The target was a transposase IS200-like protein from Planctomycetia: MPRPPRADEAGGLYHALNRANMRAEIFRKPEDYEAFERILAEGLELCEVELYSYQLMPNHYHLVLRPLADGEMSRFMGWVGGTHTMRRG

The starting antibody Fv, numbered sequentially along each chain, was: VH: QVQLVQSGAEVKKPGSSVKVSCKASGGSISDYYVSWVRQAPGQGLEWMGRINPDSGNTNYAQKFQGRVTITADESTSTAYMELSSLRSEDTAVYYCASKDKDNIGRGNALDIWGQGTMVTVSS VL: DIQMTQSPSSLSASVGDRVTITCRASQGIIRLFAWYQQKPGKAPKLLIYDATSLETGVPSRFSGSGSGTDFTFTISSLQPEDIATYYCQQLMRSSPTFGGGTKVEIK

Computed backbone of the complex, before any changes:
């Protein structure tokens, strides 16, 4: 069977979700939200994606993204998730 | 440290094409995103497009899609912008500008600019 | 695309005056925002990145503020060498649009 289409094809709009496995809060203070916004800004600098909208909730976040080249959404989400985990720890 | 040096002024006829060069000296062009910005006489700045020289990936402003081609030659550390089907409204100064990929935290703000290339389109 | 509404389009002020220029984005921006200075006959020069951060070598009389949709550029005490046109730019989308510019002149 042919492989299904990639989720992060260039030009598509994708809804990305990240939810903490333990239902733990990932944003507790206003500073946590601001730090995450800086991570988003850095990701947009490093990766060829557009951020159309975002919603930050105490235990998860939603992003609407448009990758400008194949694979860039996955690269962006890897950066955001990895950097957020590292800077929280 | 890095300097962007552009090719000289050009006078073109309507319907022709122009190709402006932008040479990076003091570093490798692959270390930068390179953008092209134009400015018609007495007008504001207008972003045209960008290239990532590593991947060859380009993004163009919708206004120029289909008329602009941005390329890079890593061996000469030179970016190029070619604009086709020229009209008198394309008379402008064309700038190349870059952002160092390793200078994180600045967004894609354009911190290094070429001197500009005047392109005049007249019959 | 994100539209940038920059105001005023021109202003005239005396040496020593406080000058304020604004840009409003048609959509929210996460501090991906820059201000440029362009003197006559010269290429633009980056002054402020990340909405509030001064580029190296930029005098401290220049400052930027704002977030979301509303951004402000201030010259605390206008100097003769500050005669220029100033541009804002949003950096959030793949087509990073400029504001229309503000020409600053000395009275």
């Amino acid at each position: 069977m042919p492989r299904p289409p990639r989720a992060d094809e260039a030009g598509g709009l994708y809804h990305a979700l990240n939810r903490a496995n333990m239902r733990a809060e990932i944003f507790r203070k206003p500073e946590d939200y601001e730090a995450f916004e800086r991570i988003l800004a850095e990701g947009l600098e490093l990766c060829e994606v557009e951020l159309y909208s975002y919603q930050l909730m105490p235990n998860h976040y939603h992003l609407v993204l448009r990758p400008l080249a194949d694979g860039e959404m996955s690269r962006f989400m890897g950066w955001v998730g990895g950097t957020h985990t590292m800077r929280r720890g | 440290q890095v300097q962007l040096v552009q090719s000289g002024a050009e006078v073109k006829k309507p319907g022709s094409s122009v190709k402006v060069s932008c040479k990076a000296s003091g570093g490798s062009i692959s270390d930068y995103y390179v953008s092209w910005v134009r400015q018609a006489p007495g007008q504001g700045l207008e972003w045209m497009g960008r290239i990532n020289p590593d991947s060859g990936n380009t993004n163009y402003a919708q206004k120029f899609q289909g008329r602009v081609t941005i390329t890079a030659d890593e061996s000469t550390s030179t970016a190029y912008m070619e604009l086709s089907s020229l009209r008198s409204e394309d008379t402008a100064v064309y700038y190349c500008a870059s952002k160092d990929k390793d200078n994180i935290g600045r967004g894609n703000a354009l911190d290094i600019w070429g001197q500009g290339t005047m392109v005049t389109v007249s019959s | 695309d994100i539209q940038m509404t920059q105001s005023p389009s021109s202003l005239s002020a005396s040496v020593g005056d406080r000058v304020t220029i604004t840009c409003r984005a048609s959509q929210g921006i996460i501090r991906l925002f820059a201000w440029y200075q362009q003197k006559p006959g010269k290429a633009p020069k980056l002054l402020i990145y990340d909405a509030t951060s001064l580029e190296t070598g930029v005098p401290s009389r220049f400052s930027g503020s704002g977030s979301g949709t509303d951004f402000t550029f201030t010259i605390s005490s206008l100097q003769p060498e500050d005669i220029a046109t100033y541009y804002c730019q949003q950096l959030m989308r793949s087509s990073p649009t400029f504001g229309g510019g503000t020409k600053v002149e000395i009275k």

All structures and binding outcomes here were computed, not measured.

Step 1 combined heavy-chain p.Tyr33Leu with light-chain p.Arg93Tyr. Tyr33 had grazed target Glu45 and Glu48; Arg93 had lain against target Glu50 and Tyr52 and hydrogen-bonded to the Leu51 backbone. The predicted effect on binding was favorable, and this variant became the reference, the design on which further substitutions were made and judged. Leu33 made no steady contact, Tyr93 rested on target Leu51 and Tyr52, and heavy-chain Ser55 and Asn59 gained hydrogen bonds to target Glu48 and Glu50, respectively. Either substitution could have been responsible.

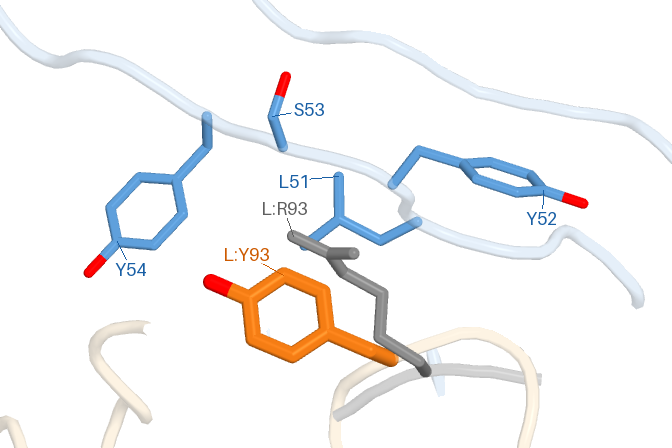
Light-chain p.Arg93Tyr (old side chain gray, new orange) beside target Leu51 and Tyr52 (blue), with the old binder overlaid on the new pose. Each close-up shows one of several predicted models, with close polar atoms joined by dashes; the discussion ignores those that don't recur across predictions.

Step 2 made heavy-chain p.Asn57Val and light-chain p.Tyr93Arg and p.Ser94Ala. Asn57 had hydrogen-bonded to target Glu48, while Tyr93 and Ser94 had covered target Glu50 through Tyr52. The variant was expected to bind about as well as the reference, which was retained. Val57 still touched target Glu48, Ala94 touched Glu50, and a salt bridge from Arg93 to that same Glu50 perhaps offset lost hydrogen bonds.

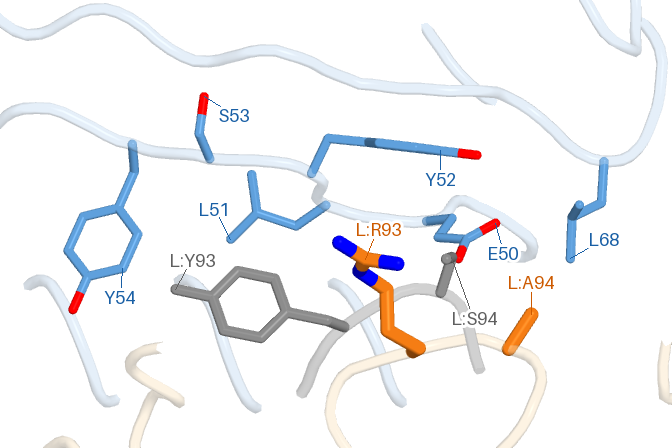
Light-chain p.Tyr93Arg and p.Ser94Ala beside target Glu50, Leu51 and Tyr52.

Step 3 made only light-chain p.Tyr93Arg and p.Ser94Ala, facing the same target strand. Introducing them left predicted affinity essentially unchanged, and the reference stood. Arg93 met target Tyr52, and the Ala94 backbone hydrogen-bonded to target Glu50. Comparison with step 2 suggested that heavy-chain p.Asn57Val had mattered little.

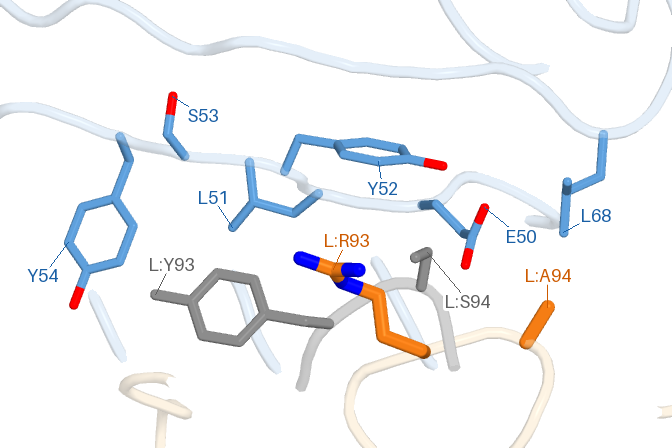
Light-chain p.Tyr93Arg and p.Ser94Ala with target Glu50 through Tyr54 and Leu68.

Step 4 paired heavy-chain p.Gly105Asp with light-chain p.Ser94Asn. The Gly105 and Ser94 backbones had hydrogen-bonded to target Glu45 and Leu51, respectively. Carrying both, the binder was greatly impaired in predicted binding relative to the reference. No reliable complex emerged; repulsion between Asp105 and target Glu45 was one possible cause.

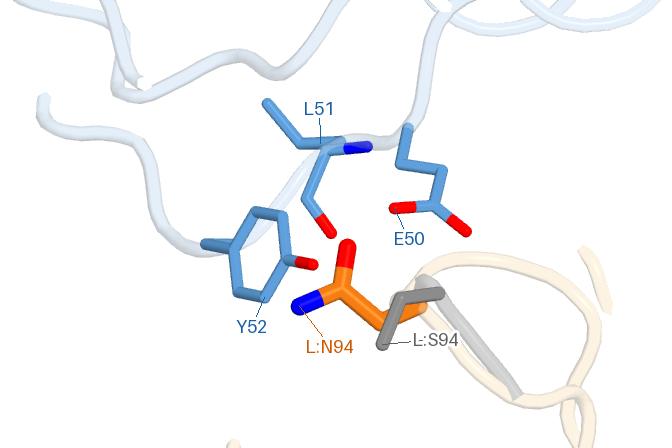
Light-chain p.Ser94Asn, overlaid on the earlier pose, beside target Glu50, Leu51 and Tyr52.

Step 5 made heavy-chain p.Asn57Arg and p.Gly107Phe. Asn57 had hydrogen-bonded to target Glu48, and the Gly107 backbone to target Glu45. With these introduced, predicted affinity fell sharply. The binder could not be placed confidently. Phenylalanine may have crowded the loop around target Glu45, although its effect was not isolated.

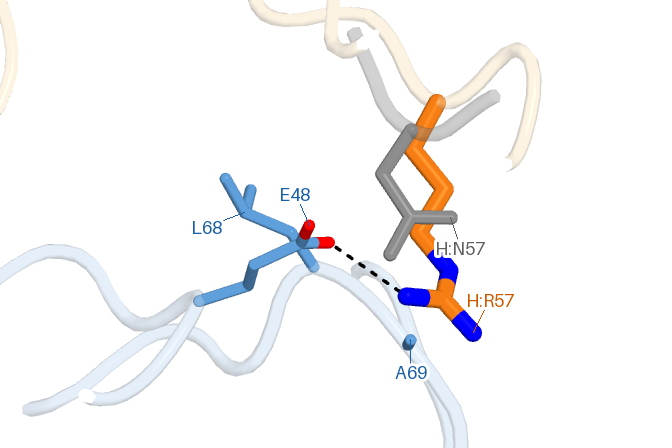
Heavy-chain p.Asn57Arg near target Glu48, Leu68 and Ala69.

Step 6 combined heavy-chain p.Asn108Lys with light-chain p.Tyr93Arg and p.Ser94Ala. Asn108 had only brushed target Leu44 and Glu45; the light-chain pair had contacted target Glu50 through Tyr52. Predicted engagement of the target intensified, and this variant became the reference. Lys108 lay against target Glu45, while Arg93 regained its hydrogen bond to the target Leu51 backbone. Because the light-chain pair had been neutral in step 3, the gain pointed to lysine, whose positive charge probably suited the acidic helix.

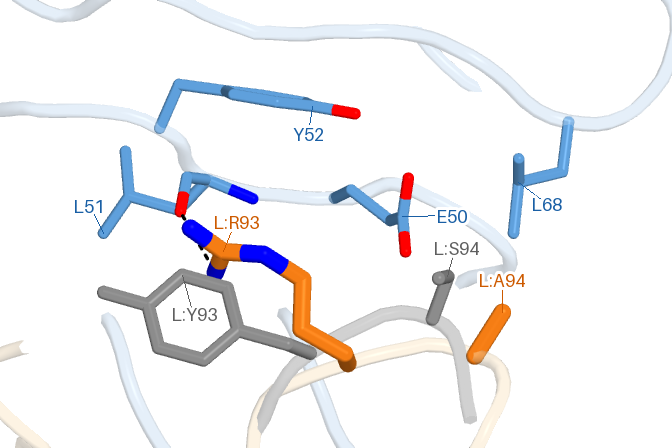
Light-chain p.Tyr93Arg and p.Ser94Ala beside target Glu50 through Tyr52, with the old binder overlaid on the new pose.

Step 7 made heavy-chain p.Ser55Tyr and p.Gly107Trp. Ser55 had scarcely reached target Glu48, whereas the Gly107 backbone had bonded to target Glu45. The predicted effect on binding was severely detrimental. No dependable pose resulted, consistent, as in step 5, with little room for a ring at heavy-chain position 107.

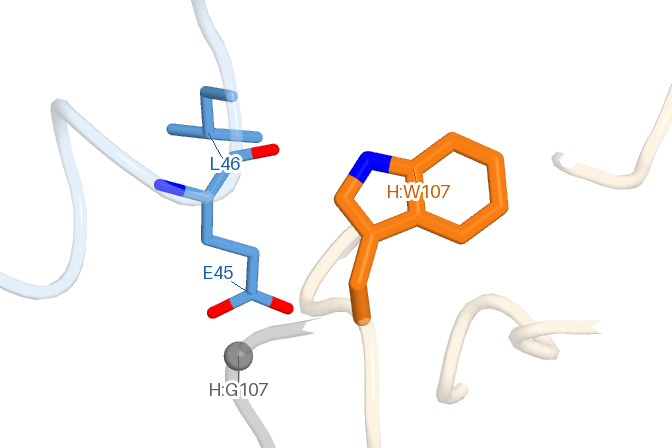
Heavy-chain p.Gly107Trp, overlaid on the earlier pose, beside target Glu45 and Leu46.

Step 8 paired heavy-chain p.Arg106Tyr with light-chain p.Leu32Trp. Arg106 had grazed target Glu45, and Leu32 had nestled against target Ala41 and Leu44. The variant was expected to bind far less tightly than the reference. Its placement was uncertain; tryptophan's bulk or the lost positive charge might have been responsible.

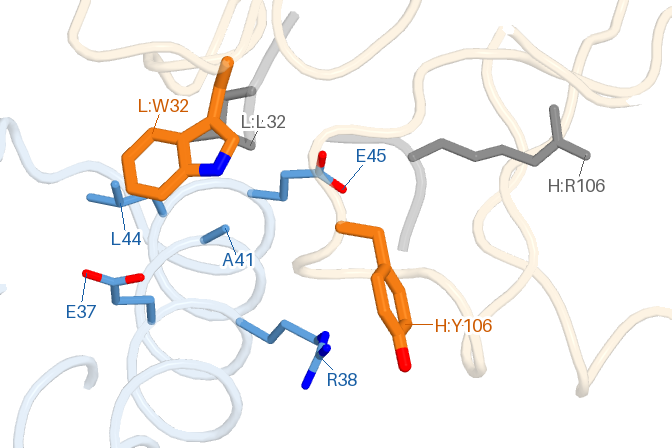
Light-chain p.Leu32Trp and heavy-chain p.Arg106Tyr near target Ala41, Leu44 and Glu45.

Step 9 made heavy-chain p.Asn52Ala and light-chain p.Arg31Lys. Asn52 had lightly touched target Glu48, and Arg31 had leaned on the like-charged target Arg38. Introducing the pair greatly decreased predicted affinity. No convincing complex was obtained, and the earlier contacts did not explain so large a loss.

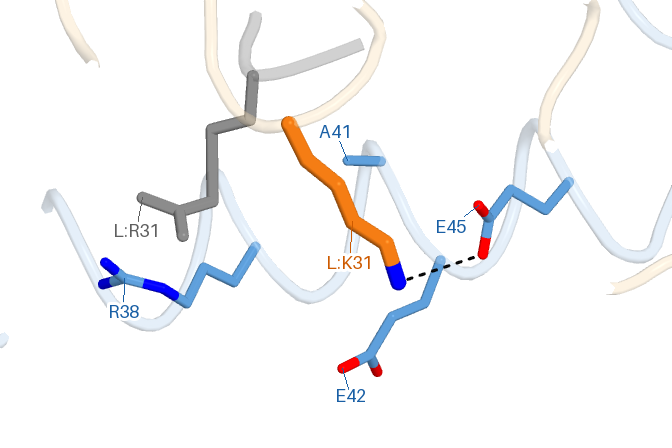
Light-chain p.Arg31Lys near target Arg38, Ala41 and Glu42.

Step 10 tested light-chain p.Leu32Ile, where leucine had touched target Ala41 and Leu44. Carrying it, the binder was impaired in predicted binding relative to the reference. Ile32 kept both partners, suggesting that its branching nearer the backbone fitted the helix less well.

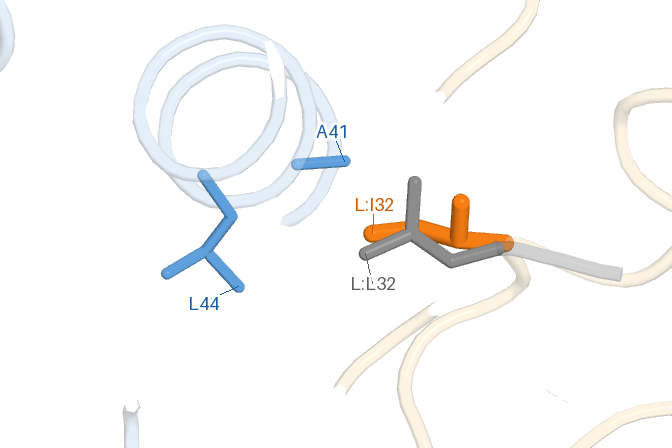
Light-chain p.Leu32Ile beside target Ala41 and Leu44.

Step 11 tested heavy-chain p.Gly105Asp alone, at a backbone contact with target Glu45. With it introduced, modelled affinity fell steeply. No trustworthy pose remained, so this substitution could have accounted for step 4. Aspartate probably repelled the glutamate or disfavored a loop shape accessible to glycine.

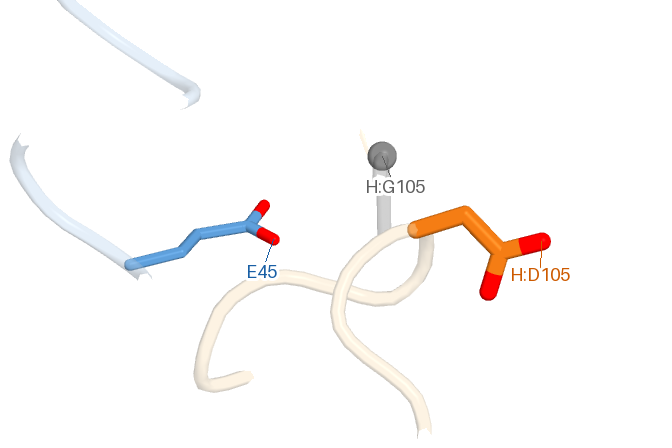
Heavy-chain p.Gly105Asp beside target Glu45.

Step 12 combined heavy-chain p.Ile104Arg, p.Gly105Arg and p.Lys108Asn. Ile104 had rested on target Leu46, and the other two had contacted target Glu45. Predicted engagement of the target waned drastically, leaving the pose unresolved. Added arginines apparently could not compensate for losing the hydrophobic contact, the glycine and the lysine together.

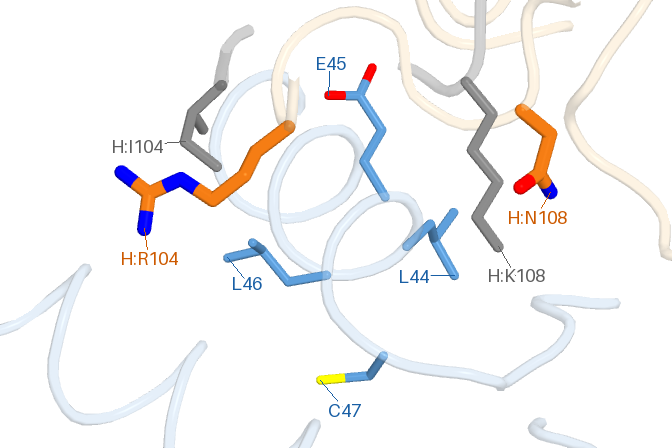
Heavy-chain p.Ile104Arg and p.Lys108Asn near target Leu44, Glu45 and Leu46.

Step 13 tested light-chain p.Arg93Ser. Arg93 had lain along target Glu50 and hydrogen-bonded to the Leu51 backbone. The predicted effect on binding was detrimental. Ser93 hardly reached target Glu50 and lacked the hydrogen bond, probably because it was too short.

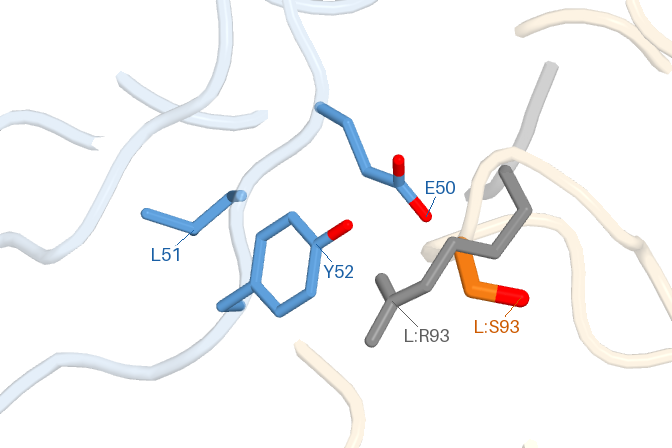
Light-chain p.Arg93Ser beside target Glu50, Leu51 and Tyr52.

Step 14 made heavy-chain p.Asn59Trp, p.Ile104His and p.Gly105Lys. Asn59 had skimmed target Glu48 and Leu68, while Ile104 and Gly105 had held target Leu46 and Glu45, respectively. The variant was expected to bind much less tightly than the reference. Trp59 reached target Gly11, Arg66 and Leu68, and His104 kept target Leu46, but Lys105 found no steady partner. Heavy-chain Lys99 lost its salt bridge and Gly107 its hydrogen bond to target Glu45, which likely outweighed the added contacts.

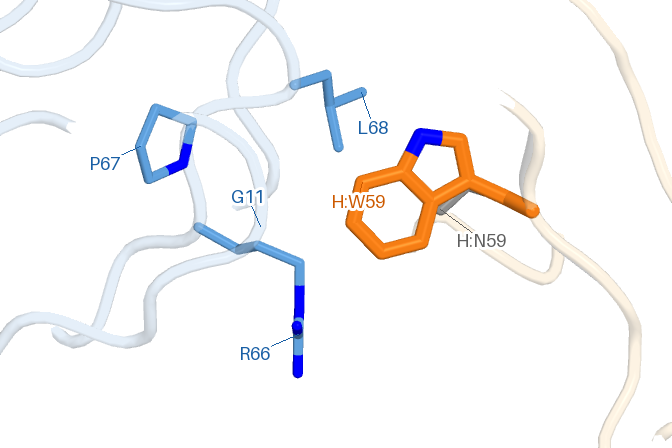
Heavy-chain p.Asn59Trp near target Gly11, Arg66 and Leu68, with the old binder overlaid on the new pose.

Step 15 combined heavy-chain p.Lys108Asn with light-chain p.Ile30Phe and p.Ala94Phe. Lys108 had touched target Glu45; Ile30, target Leu40, Ala41 and Tyr54; and Ala94, target Glu50. Introducing these decreased predicted affinity. Phe30 reached target Leu51 and Phe94 target Leu68, but Asn108 only brushed the helix. Losing lysine plausibly contributed, although the rings could not be excluded.

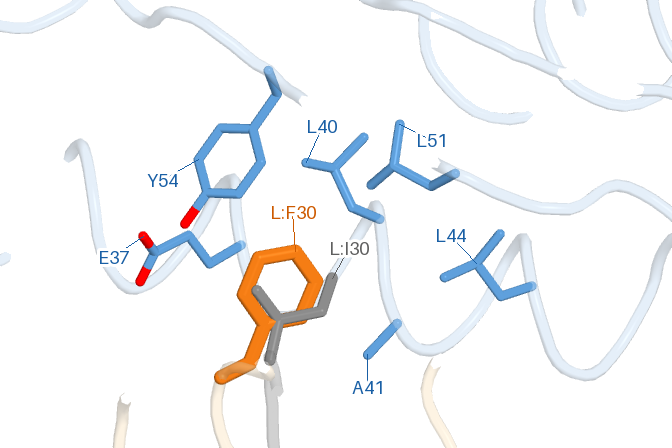
Light-chain p.Ile30Phe near target Leu40, Leu51 and Tyr54.

Step 16 tested light-chain p.Met92Tyr, where methionine had touched target Leu51. Carrying it, the binder was improved in predicted binding and became the reference. Tyr92 spanned target Leu44 and Leu51 and hydrogen-bonded to the latter's backbone, probably benefiting from a broad ring with a polar tip. Elsewhere, light-chain Asp50 gained a salt bridge to target Arg38, and heavy-chain Lys108 exchanged contact with target Glu45 for a hydrogen bond to the Leu44 backbone.

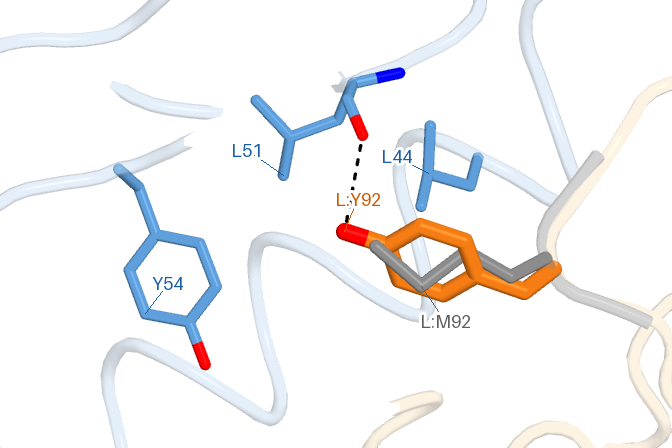
Light-chain p.Met92Tyr beside target Leu44, Leu51 and Tyr54.

This was the best design overall: VH: QVQLVQSGAEVKKPGSSVKVSCKASGGSISDYLVSWVRQAPGQGLEWMGRINPDSGNTNYAQKFQGRVTITADESTSTAYMELSSLRSEDTAVYYCASKDKDNIGRGKALDIWGQGTMVTVSS VL: DIQMTQSPSSLSASVGDRVTITCRASQGIIRLFAWYQQKPGKAPKLLIYDATSLETGVPSRFSGSGSGTDFTFTISSLQPEDIATYYCQQLYRASPTFGGGTKVEIK

It retained heavy-chain p.Tyr33Leu and p.Asn108Lys and light-chain p.Met92Tyr and p.Ser94Ala, with light-chain Arg93 restored. Its predicted binding far surpassed that of the starting design, although confidence in the modelled interface was moderate.

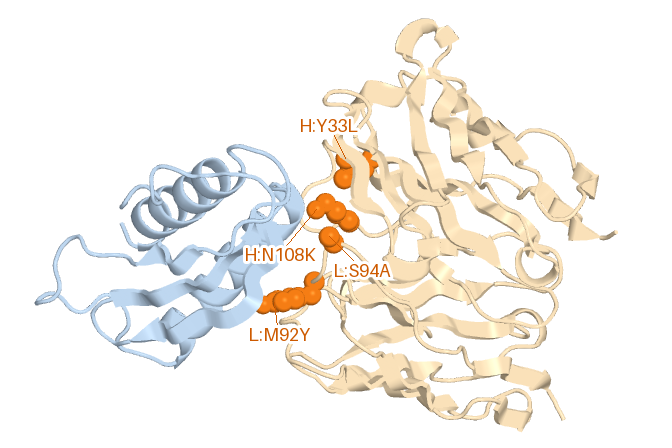
The final complex, with the target pale blue, the binder pale orange and side chains differing from the start as orange spheres.

The predictions favored a binder that surrounded target Glu45 with heavy-chain Lys99 and the backbone of Gly105, Arg106 and Gly107, supported by positive Lys108 and by hydrophobic Ile104 on target Leu46. On the light-chain side, they favored leucine at position 32 against the helix, tyrosine at 92 across target Leu44 and Leu51, and a long side chain such as arginine at 93 beside a small one at 94 along the target strand. They argued most clearly against aspartate at heavy-chain position 105, isoleucine at light-chain position 32 and serine at light-chain position 93. On evidence from combined substitutions only, they also discouraged bulky replacements for heavy-chain Gly105 and Gly107, and changing heavy-chain Asn52 together with light-chain Arg31.